# Editing a minibinder against ApaG

The target is the Co2+/Mg2+ efflux protein ApaG from Bacteroidota: METATSSGIRIIVESVYSEHHSMPAASRYLYLYKISIRNLNPFPVQLQKRHWIITSGTGRVEHVWGEGVIGEYPLLATNEVFEYTSSCPLETAIGIMEGEYTFENKISGAYFEVEIPRFLLLAPILLN

The starting design is a 78-residue minibinder: SLRDFELGFDLGPARAPGGRPRPSLAFVRVEVDPADLDEVIDELLADYDDLARSAEAAGTAVTEEQVRRMVEERLARR

A model of the two together, with the target as the first chain:
């Protein structure tokens, strides 16, 4: 479990390797992760964009940009929580995800970036 | 009740004809009953393998739009 708080937004990430949906013999590893987002600001915020930086076990780095999350633009009142689950396919038994969300302050109209804490993607075969 | 989930698909190396970069990952929303999630992921991964094989045979790359349509069609049949 990894956590970060920046710009009054708390991000919690929990990840797990999906053995059922992975096929290591074919270099196919699937990781699931749950993200919990809490607005600690005294003003409403809306998630507008995401940017992922994904590093594989070979050192290959991919950047992925997107509008919203899960096809939505979550609007969070003070202390409201939004949770979603996503997945990441890798060719390696280890990797790293990190990145940022872009939020909008719905009172001022200002955009601001929020840290997504760096977290590891690990298949159990590396832990044995 | 339905559960919102994103499934990530590896679109393969970003080596398009003409050397132009392309996205190597797609994240697609999947709305399913939590009890069915593992089965639906299995079905979608199998559907994607078929889609990728067809693209390879045609000498093309799988696009994010193709994956999104594939997911919509599978979910509509459930």
């Amino acid at each position: 479990m990894e956590t970060a708080t920046s710009s009054g937004i708390r991000i919690i990430v929990e990840s797990v390797y999906s053995e059922h949906h992975s096929m290591p013999a074919a270099s196919r590893y699937l990781y699931l992760y749950k993200i919990s987002i809490r607005n600690l600001n005294p003003f409403p915020v809306q998630l507008q964009k995401r940017h992922w930086i994904i590093t594989s076990g070979t050192g290959r780095v991919e950047h992925v940009w997107g509008e919203g999350v899960i096809g939505e633009y979550p609007l969070l009142a003070t202390n409201e929580v939004f949770e979603y689950t996503s997945s990441c396919p890798l060719e390696t038994a280890i990797g790293i995800m990190e990145g940022e969300y872009t939020f909008e302050n719905k009172i001022s109209g200002a955009y601001f970036e929020v840290e997504i804490p760096r977290f590891l993607l690990l298949a159990p075969i590396l832990l044995n | 009740s339905l559960r919102d989930f994103e499934l990530g698909f590896d679109l393969g190396p970003a080596r398009a004809p003409g050397g132009r970069p392309r996205p190597s990952l797609a994240f697609v929303r999947v709305e399913v009953d939590p009890a069915d999630l593992d089965e639906v992921i299995d079905e979608l991964l199998a559907d994607y393998d078929d889609l990728a094989r067809s693209a390879e045979a045609a000498g093309t790359a799988v696009t994010e739009e193709q994956v999104r349509r594939m997911v919509e069609e599978r979910l509509a049949r459930r």

The site spans target strands carrying Arg50, Trp52, Val64 and Thr85 to Pro89, and loops carrying His20, His21, Arg28, Ile70 and Glu72. The binder's first strand pairs with target Thr85 and Ser87, its second covers Trp52 and Val64, and its first helix meets the histidines.

All structures and binding effects here are computed, not measured. Each variant edits binder residues and is compared with the template, the best design so far.

## 1. Glu6→Gln + Leu7→Glu

Binder Glu6, in the first strand, forms a salt bridge with target Arg50 and hydrogen-bonds to Ser86 and the Ile70 backbone. Binder Leu7 only grazes target Leu30 and Ser87.

The result is a large predicted loss, with no reliable placement on the target. Glutamine cannot form the salt bridge, though the new charge next door may also matter.

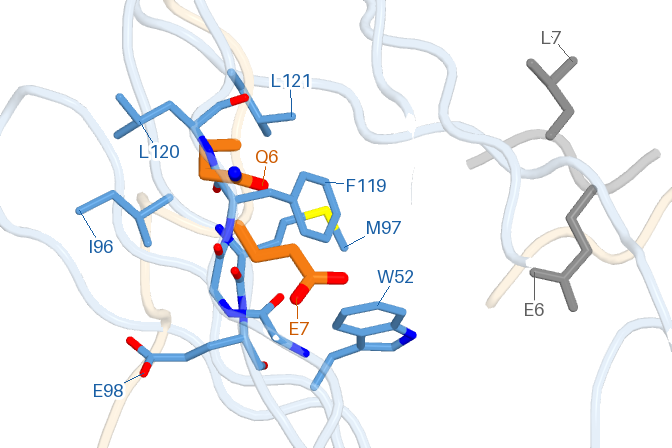
Glu6→Gln + Leu7→Glu laid onto the template's pose near target Trp52, Met97 and Phe119, with old side chains gray, new ones orange and target residues blue. In every panel, a dashed line is a polar contact in that particular model; only those that persist from model to model count as bonds in the text.

## 2. Asp4→Glu + Glu6→Met

Binder Asp4 rests against target Ile70, near the like-charged Glu72, while binder Glu6 pairs with target Arg50.

Predicted binding is sharply reduced, and the pose is uncertain. Methionine offers length without a carboxylate, probably a poor match for arginine.

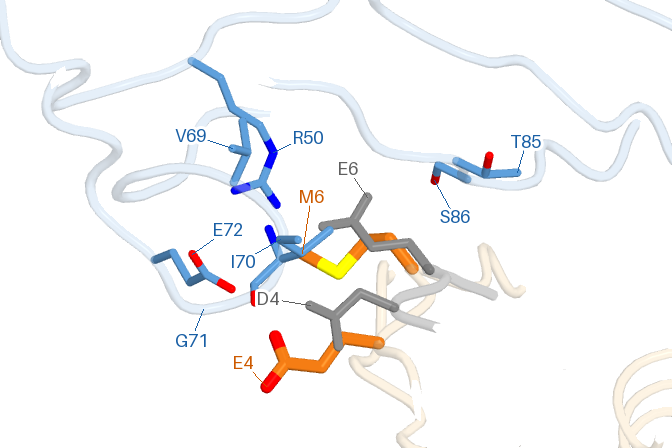
Asp4→Glu + Glu6→Met with target Arg50, Ile70 and Glu72.

## 3. Glu6→Asp + Asp49→Gly

Both original residues make salt bridges: binder Glu6 to target Arg50, and the helix's Asp49 to target Arg28.

This is a far poorer predicted binder, without a dependable pose. Aspartate may be too short to replace Glu6, but glycine also removes a charge pair and could loosen the helix.

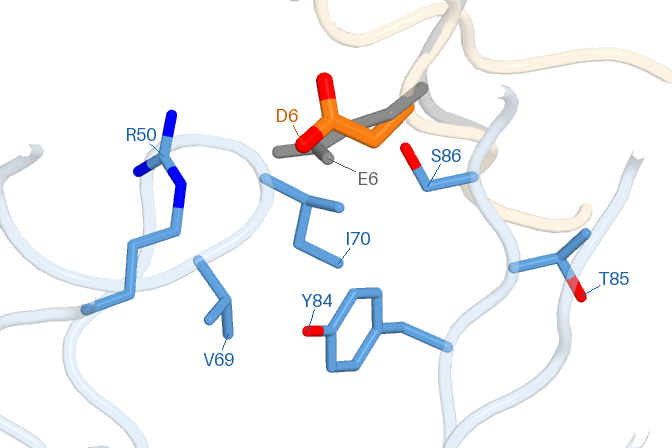
Glu6→Asp with target Arg50, Ile70 and Ser86.

## 4. Glu6→Pro + Ser24→Arg

Binder Glu6 also pairs its backbone with target Thr85 and Ser87. Ser24, in a binder loop, hydrogen-bonds to target Glu62.

The edits are predicted to destabilize the complex severely, leaving no trustworthy pose. Proline lacks both the charge and the backbone NH, so it likely disrupts strand pairing too.

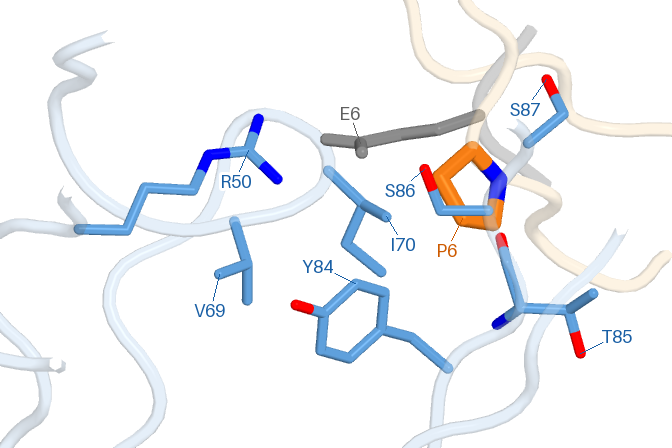
Glu6→Pro laid onto the template's pose, with target Arg50, Thr85 and Ser87.

## 5. Leu7→Ala + Ser24→Arg

Binder Leu7 brushes target Leu30 and Ser87, and binder Ser24 bonds to target Glu62.

Predicted binding is essentially unchanged. Ala7 still skims Ser87. Arg24 lies against Glu62 but approaches the positive target Arg60, so attraction and repulsion may cancel. Its tolerance here points to proline as the problem in variant 4.

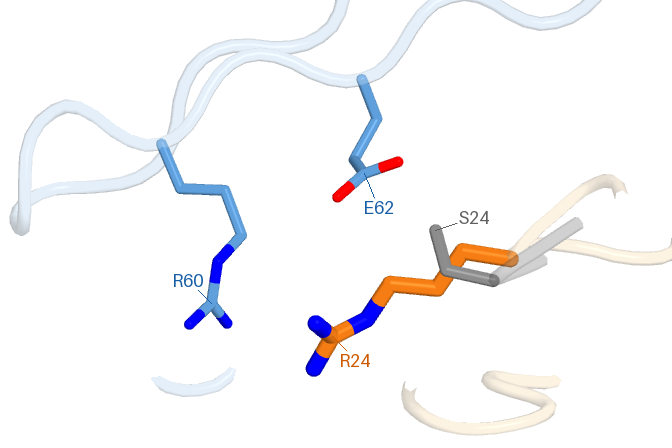
Ser24→Arg with target Arg60 and Glu62.

## 6. Phe5→Ser + Gly8→Phe

In the binder's first strand, Phe5 covers target Leu32 and Thr85, and Gly8's backbone bonds to target Ser87.

A large predicted loss follows, with no settled pose. Removing one ring could cost hydrophobic contact, while adding the other could crowd the paired strands.

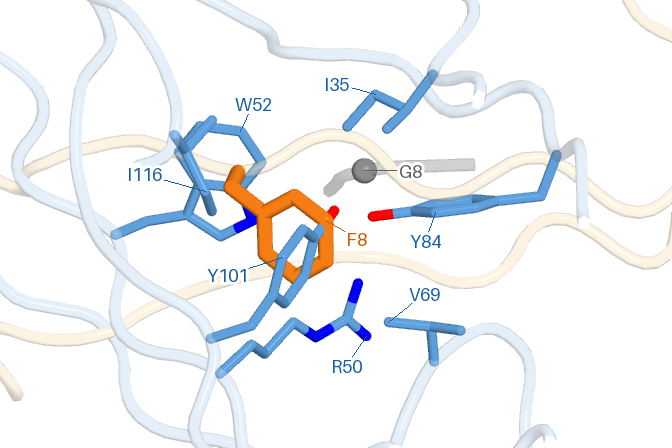
Gly8→Phe laid onto the template's pose, with target Arg50, Trp52 and Tyr84.

## 7. Asp10→Lys + Phe27→Met

Binder Asp10 sits near the like-charged target Glu91. Phe27, in the binder's second strand, contacts target Trp52 and Val64.

The pair makes no appreciable predicted difference. Lys10 bridges to Glu91 but nears target Arg60, Met27 makes only glancing contacts, and binder Arg29 loses its salt bridge to target Glu72. Better charge pairing at position 10 may offset these costs.

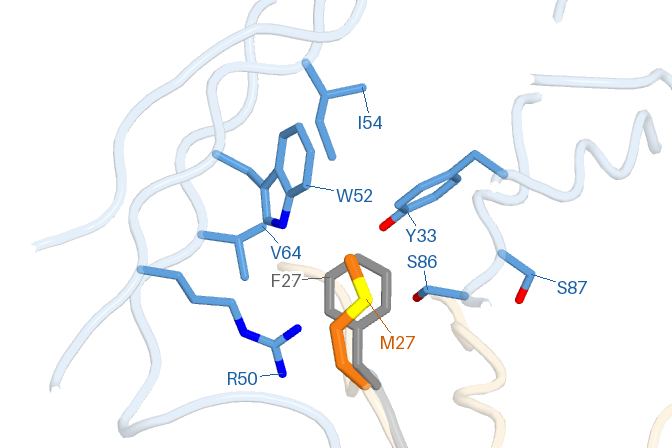
Phe27→Met with target Arg50, Trp52 and Val64.

## 8. Ser24→Asn + Ile41→Leu

Binder Ser24 bonds to target Glu62, and the helix's Ile41 leans on target His21.

These edits are expected to hurt. Both contacts survive, but binder Phe5 leaves target Leu32 and binder Arg29 loses its bridge to target Glu72. A subtle shift in fit is possible, though the cause is unclear.

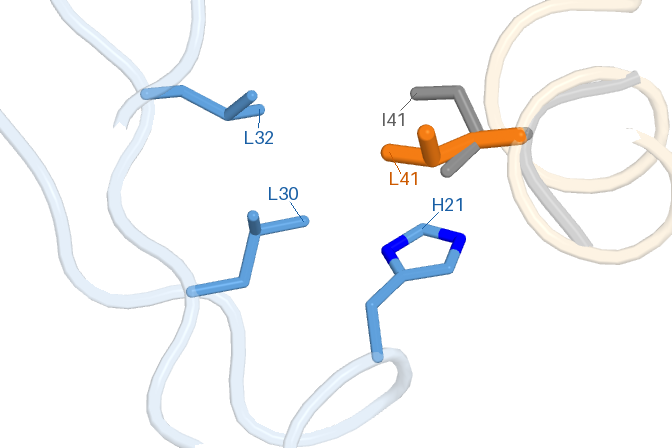
Ile41→Leu with target His21, Leu30 and Leu32.

## 9. Glu6→Leu + Phe27→Leu

Binder Glu6 engages target Arg50, and binder Phe27 lies over target Trp52 and Val64.

Predicted binding is greatly reduced, and no clear pose emerges. Leucine cannot supply glutamate's side-chain hydrogen bonds or charge, the likelier cause given that a variant lacking Phe27 was tolerated.

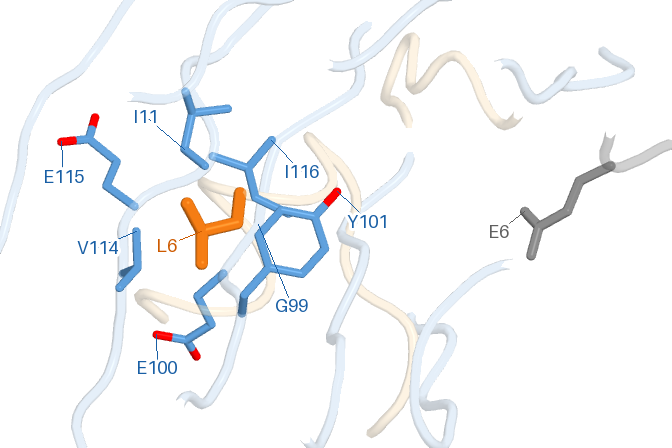
Glu6→Leu laid onto the template's pose, with target Glu100, Tyr101 and Ile116.

## 10. Gly8→Ser + Asp42→Gly

Binder Gly8 bonds to target Ser87 through its backbone. The helix's Asp42 touches and hydrogen-bonds to target His20.

This is a better predicted binder and becomes the template. Ser8 keeps the backbone bond and adds one from its hydroxyl to the Ser87 backbone, plausibly reinforcing the strand pairing. Gly42 gives up His20, which binder Asp38 now bonds to instead. Either edit could contribute.

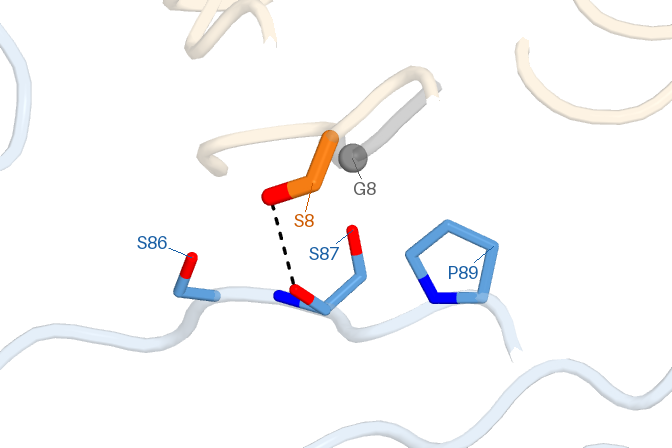
Gly8→Ser with target Ser86, Ser87 and Pro89.

## 11. Phe9→Met + Arg29→Lys

Binder Phe9 grazes target Pro89. Arg29, in the second strand, touches target Ile70 and bridges to Glu72.

The outcome is a large predicted loss. Lys29 keeps both interactions and Met9 has no lasting target contact, so the contacts explain little. Phe9 might support the binder's own fold.

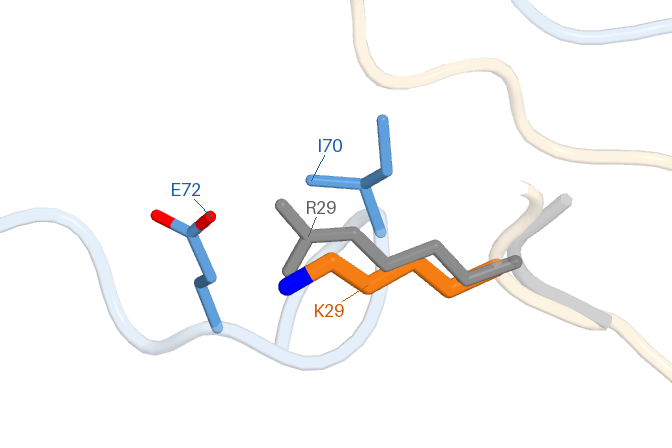
Arg29→Lys with target Ile70 and Glu72.

## 12. Leu7→Ile + Ile41→Phe

Binder Leu7 lightly touches target Leu30 and Ser87, while binder Ile41 meets target His21.

Predicted binding is reduced. Ile7 only brushes Ser87, whereas Phe41 reaches target His21, Leu30, Leu32 and Ser87. As in variant 8, binder Phe5 loses Leu32 and binder Arg29 loses its salt bridge. Replacing Ile41 may disturb the neighboring fit, even when it adds contacts.

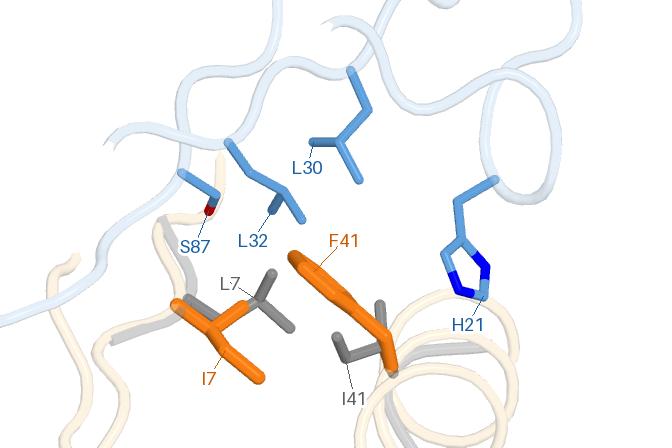
Leu7→Ile + Ile41→Phe with target His21, Leu30, Leu32 and Ser87.

## 13. Phe5→Tyr + Gly18→Asp

Binder Phe5 contacts target Leu32, Thr85 and Ser86. Gly18, in a loop, has no steady contact with the target.

The pair is predicted to stabilize the complex and is carried forward. Tyr5 retains only Thr85, and Asp18 stays off the target. Binder Ser24 regains its bond to target Glu62, while binder Arg29 loses its salt bridge. These contacts do not account for the gain.

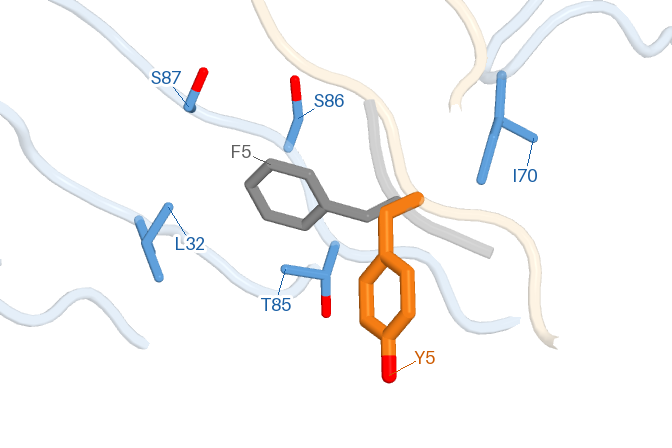
Phe5→Tyr with target Leu32, Thr85 and Ser86.

## 14. Leu7→Arg + Ala14→His

Binder Leu7 skims target Ser87, and the loop's Ala14 skims target Glu62.

These edits are expected to hurt badly, and the pose is unreliable. As in variant 1, position 7 becomes charged, which might unsettle the strand, although histidine could also crowd the loop.

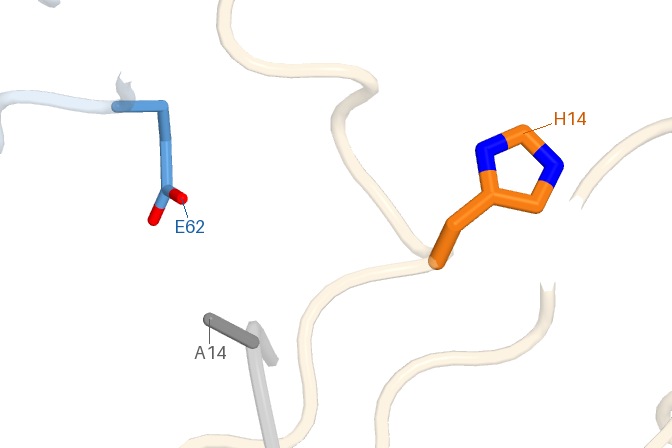
Ala14→His laid onto the template's pose, with target Glu62.

## 15. Ser8→Asn + Asp38→Glu

Binder Ser8 hydrogen-bonds to target Ser87, and the helix's Asp38 bonds to target His20 and His21.

This is a much poorer predicted binder. Asn8 still bonds to Ser87 and adds target Ser86, while Glu38 keeps His21 but loses His20. Longer side chains may fit these close polar contacts less well, though the size of the loss is unexplained.

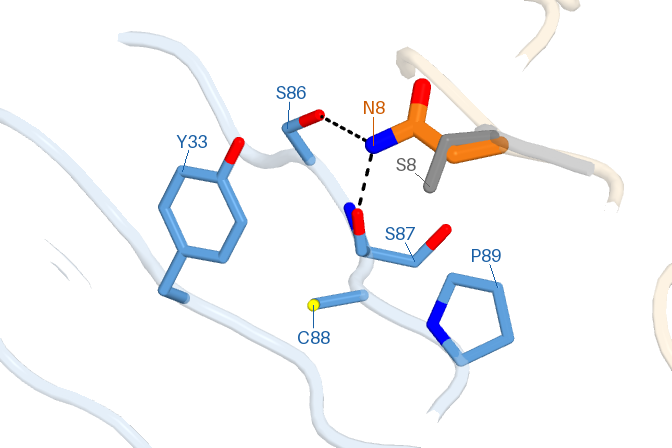
Ser8→Asn with target Ser86, Ser87 and Pro89.

## 16. Asp4→Ala + Ser54→Arg

Binder Asp4 touches target Ile70 near the negative Glu72. The helix's Ser54 makes no lasting target contact.

Predicted binding is improved, and both edits are kept. Ala4 still touches Ile70, and binder Arg29 recovers its bridge to Glu72 and bonds to the Ile70 backbone. Relief of charge repulsion is a plausible reason, but Arg54, though off the target, could contribute indirectly.

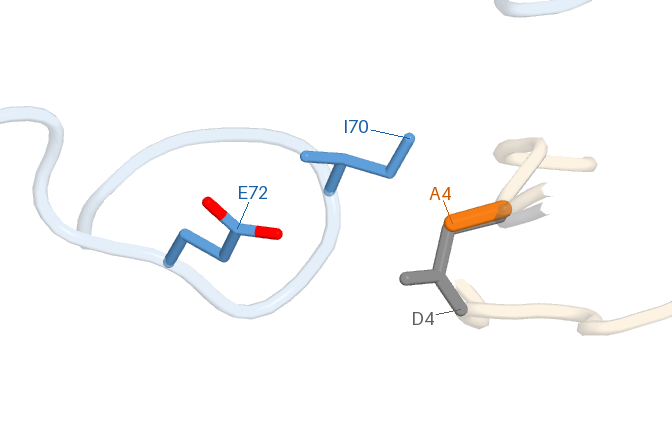
Asp4→Ala with target Ile70 and Glu72.

## The resulting design

Variant 16 is the best overall: SLRAYELSFDLGPARAPDGRPRPSLAFVRVEVDPADLDEVIGELLADYDDLARRAEAAGTAVTEEQVRRMVEERLARR

It carries Asp4→Ala + Phe5→Tyr + Gly8→Ser + Gly18→Asp + Asp42→Gly + Ser54→Arg. It is a far better predicted binder than the start, with a confidently modelled interface.

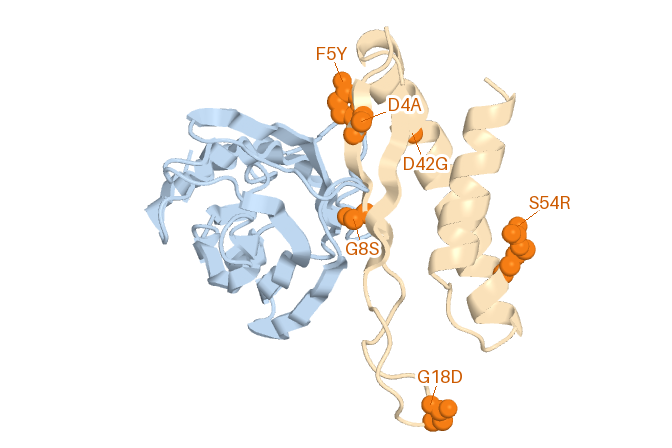
The whole final complex, with the target pale blue, the binder pale orange and side chains that differ from the start as orange spheres.

## What this target wants

The predictions favor a binder strand paired with target Thr85 to Ser87, with glutamate at position 6 reaching target Arg50. Every variant replacing that glutamate lost its pose. Along this strand, they favor a small neutral residue at 4 beside target Ile70 and Glu72, an aromatic ring at 5 over Thr85, and serine at 8 against Ser87.

On the second strand, hydrophobic Leu25 and Phe27 cover target Val64, and Arg29 meets target Ile70 and Glu72. On the helix, Asp38 bonds to target His20 and His21, Ile41 and Leu45 rest on His21, and Asp49 pairs with target Arg28.

The predictions argue against charge at binder position 7, side chains larger than serine at 8, and replacing Ile41. Even conservative swaps at 9, 29 and 38 appeared in poorer predicted binders. Because edits came in pairs, these single-position preferences remain inferences.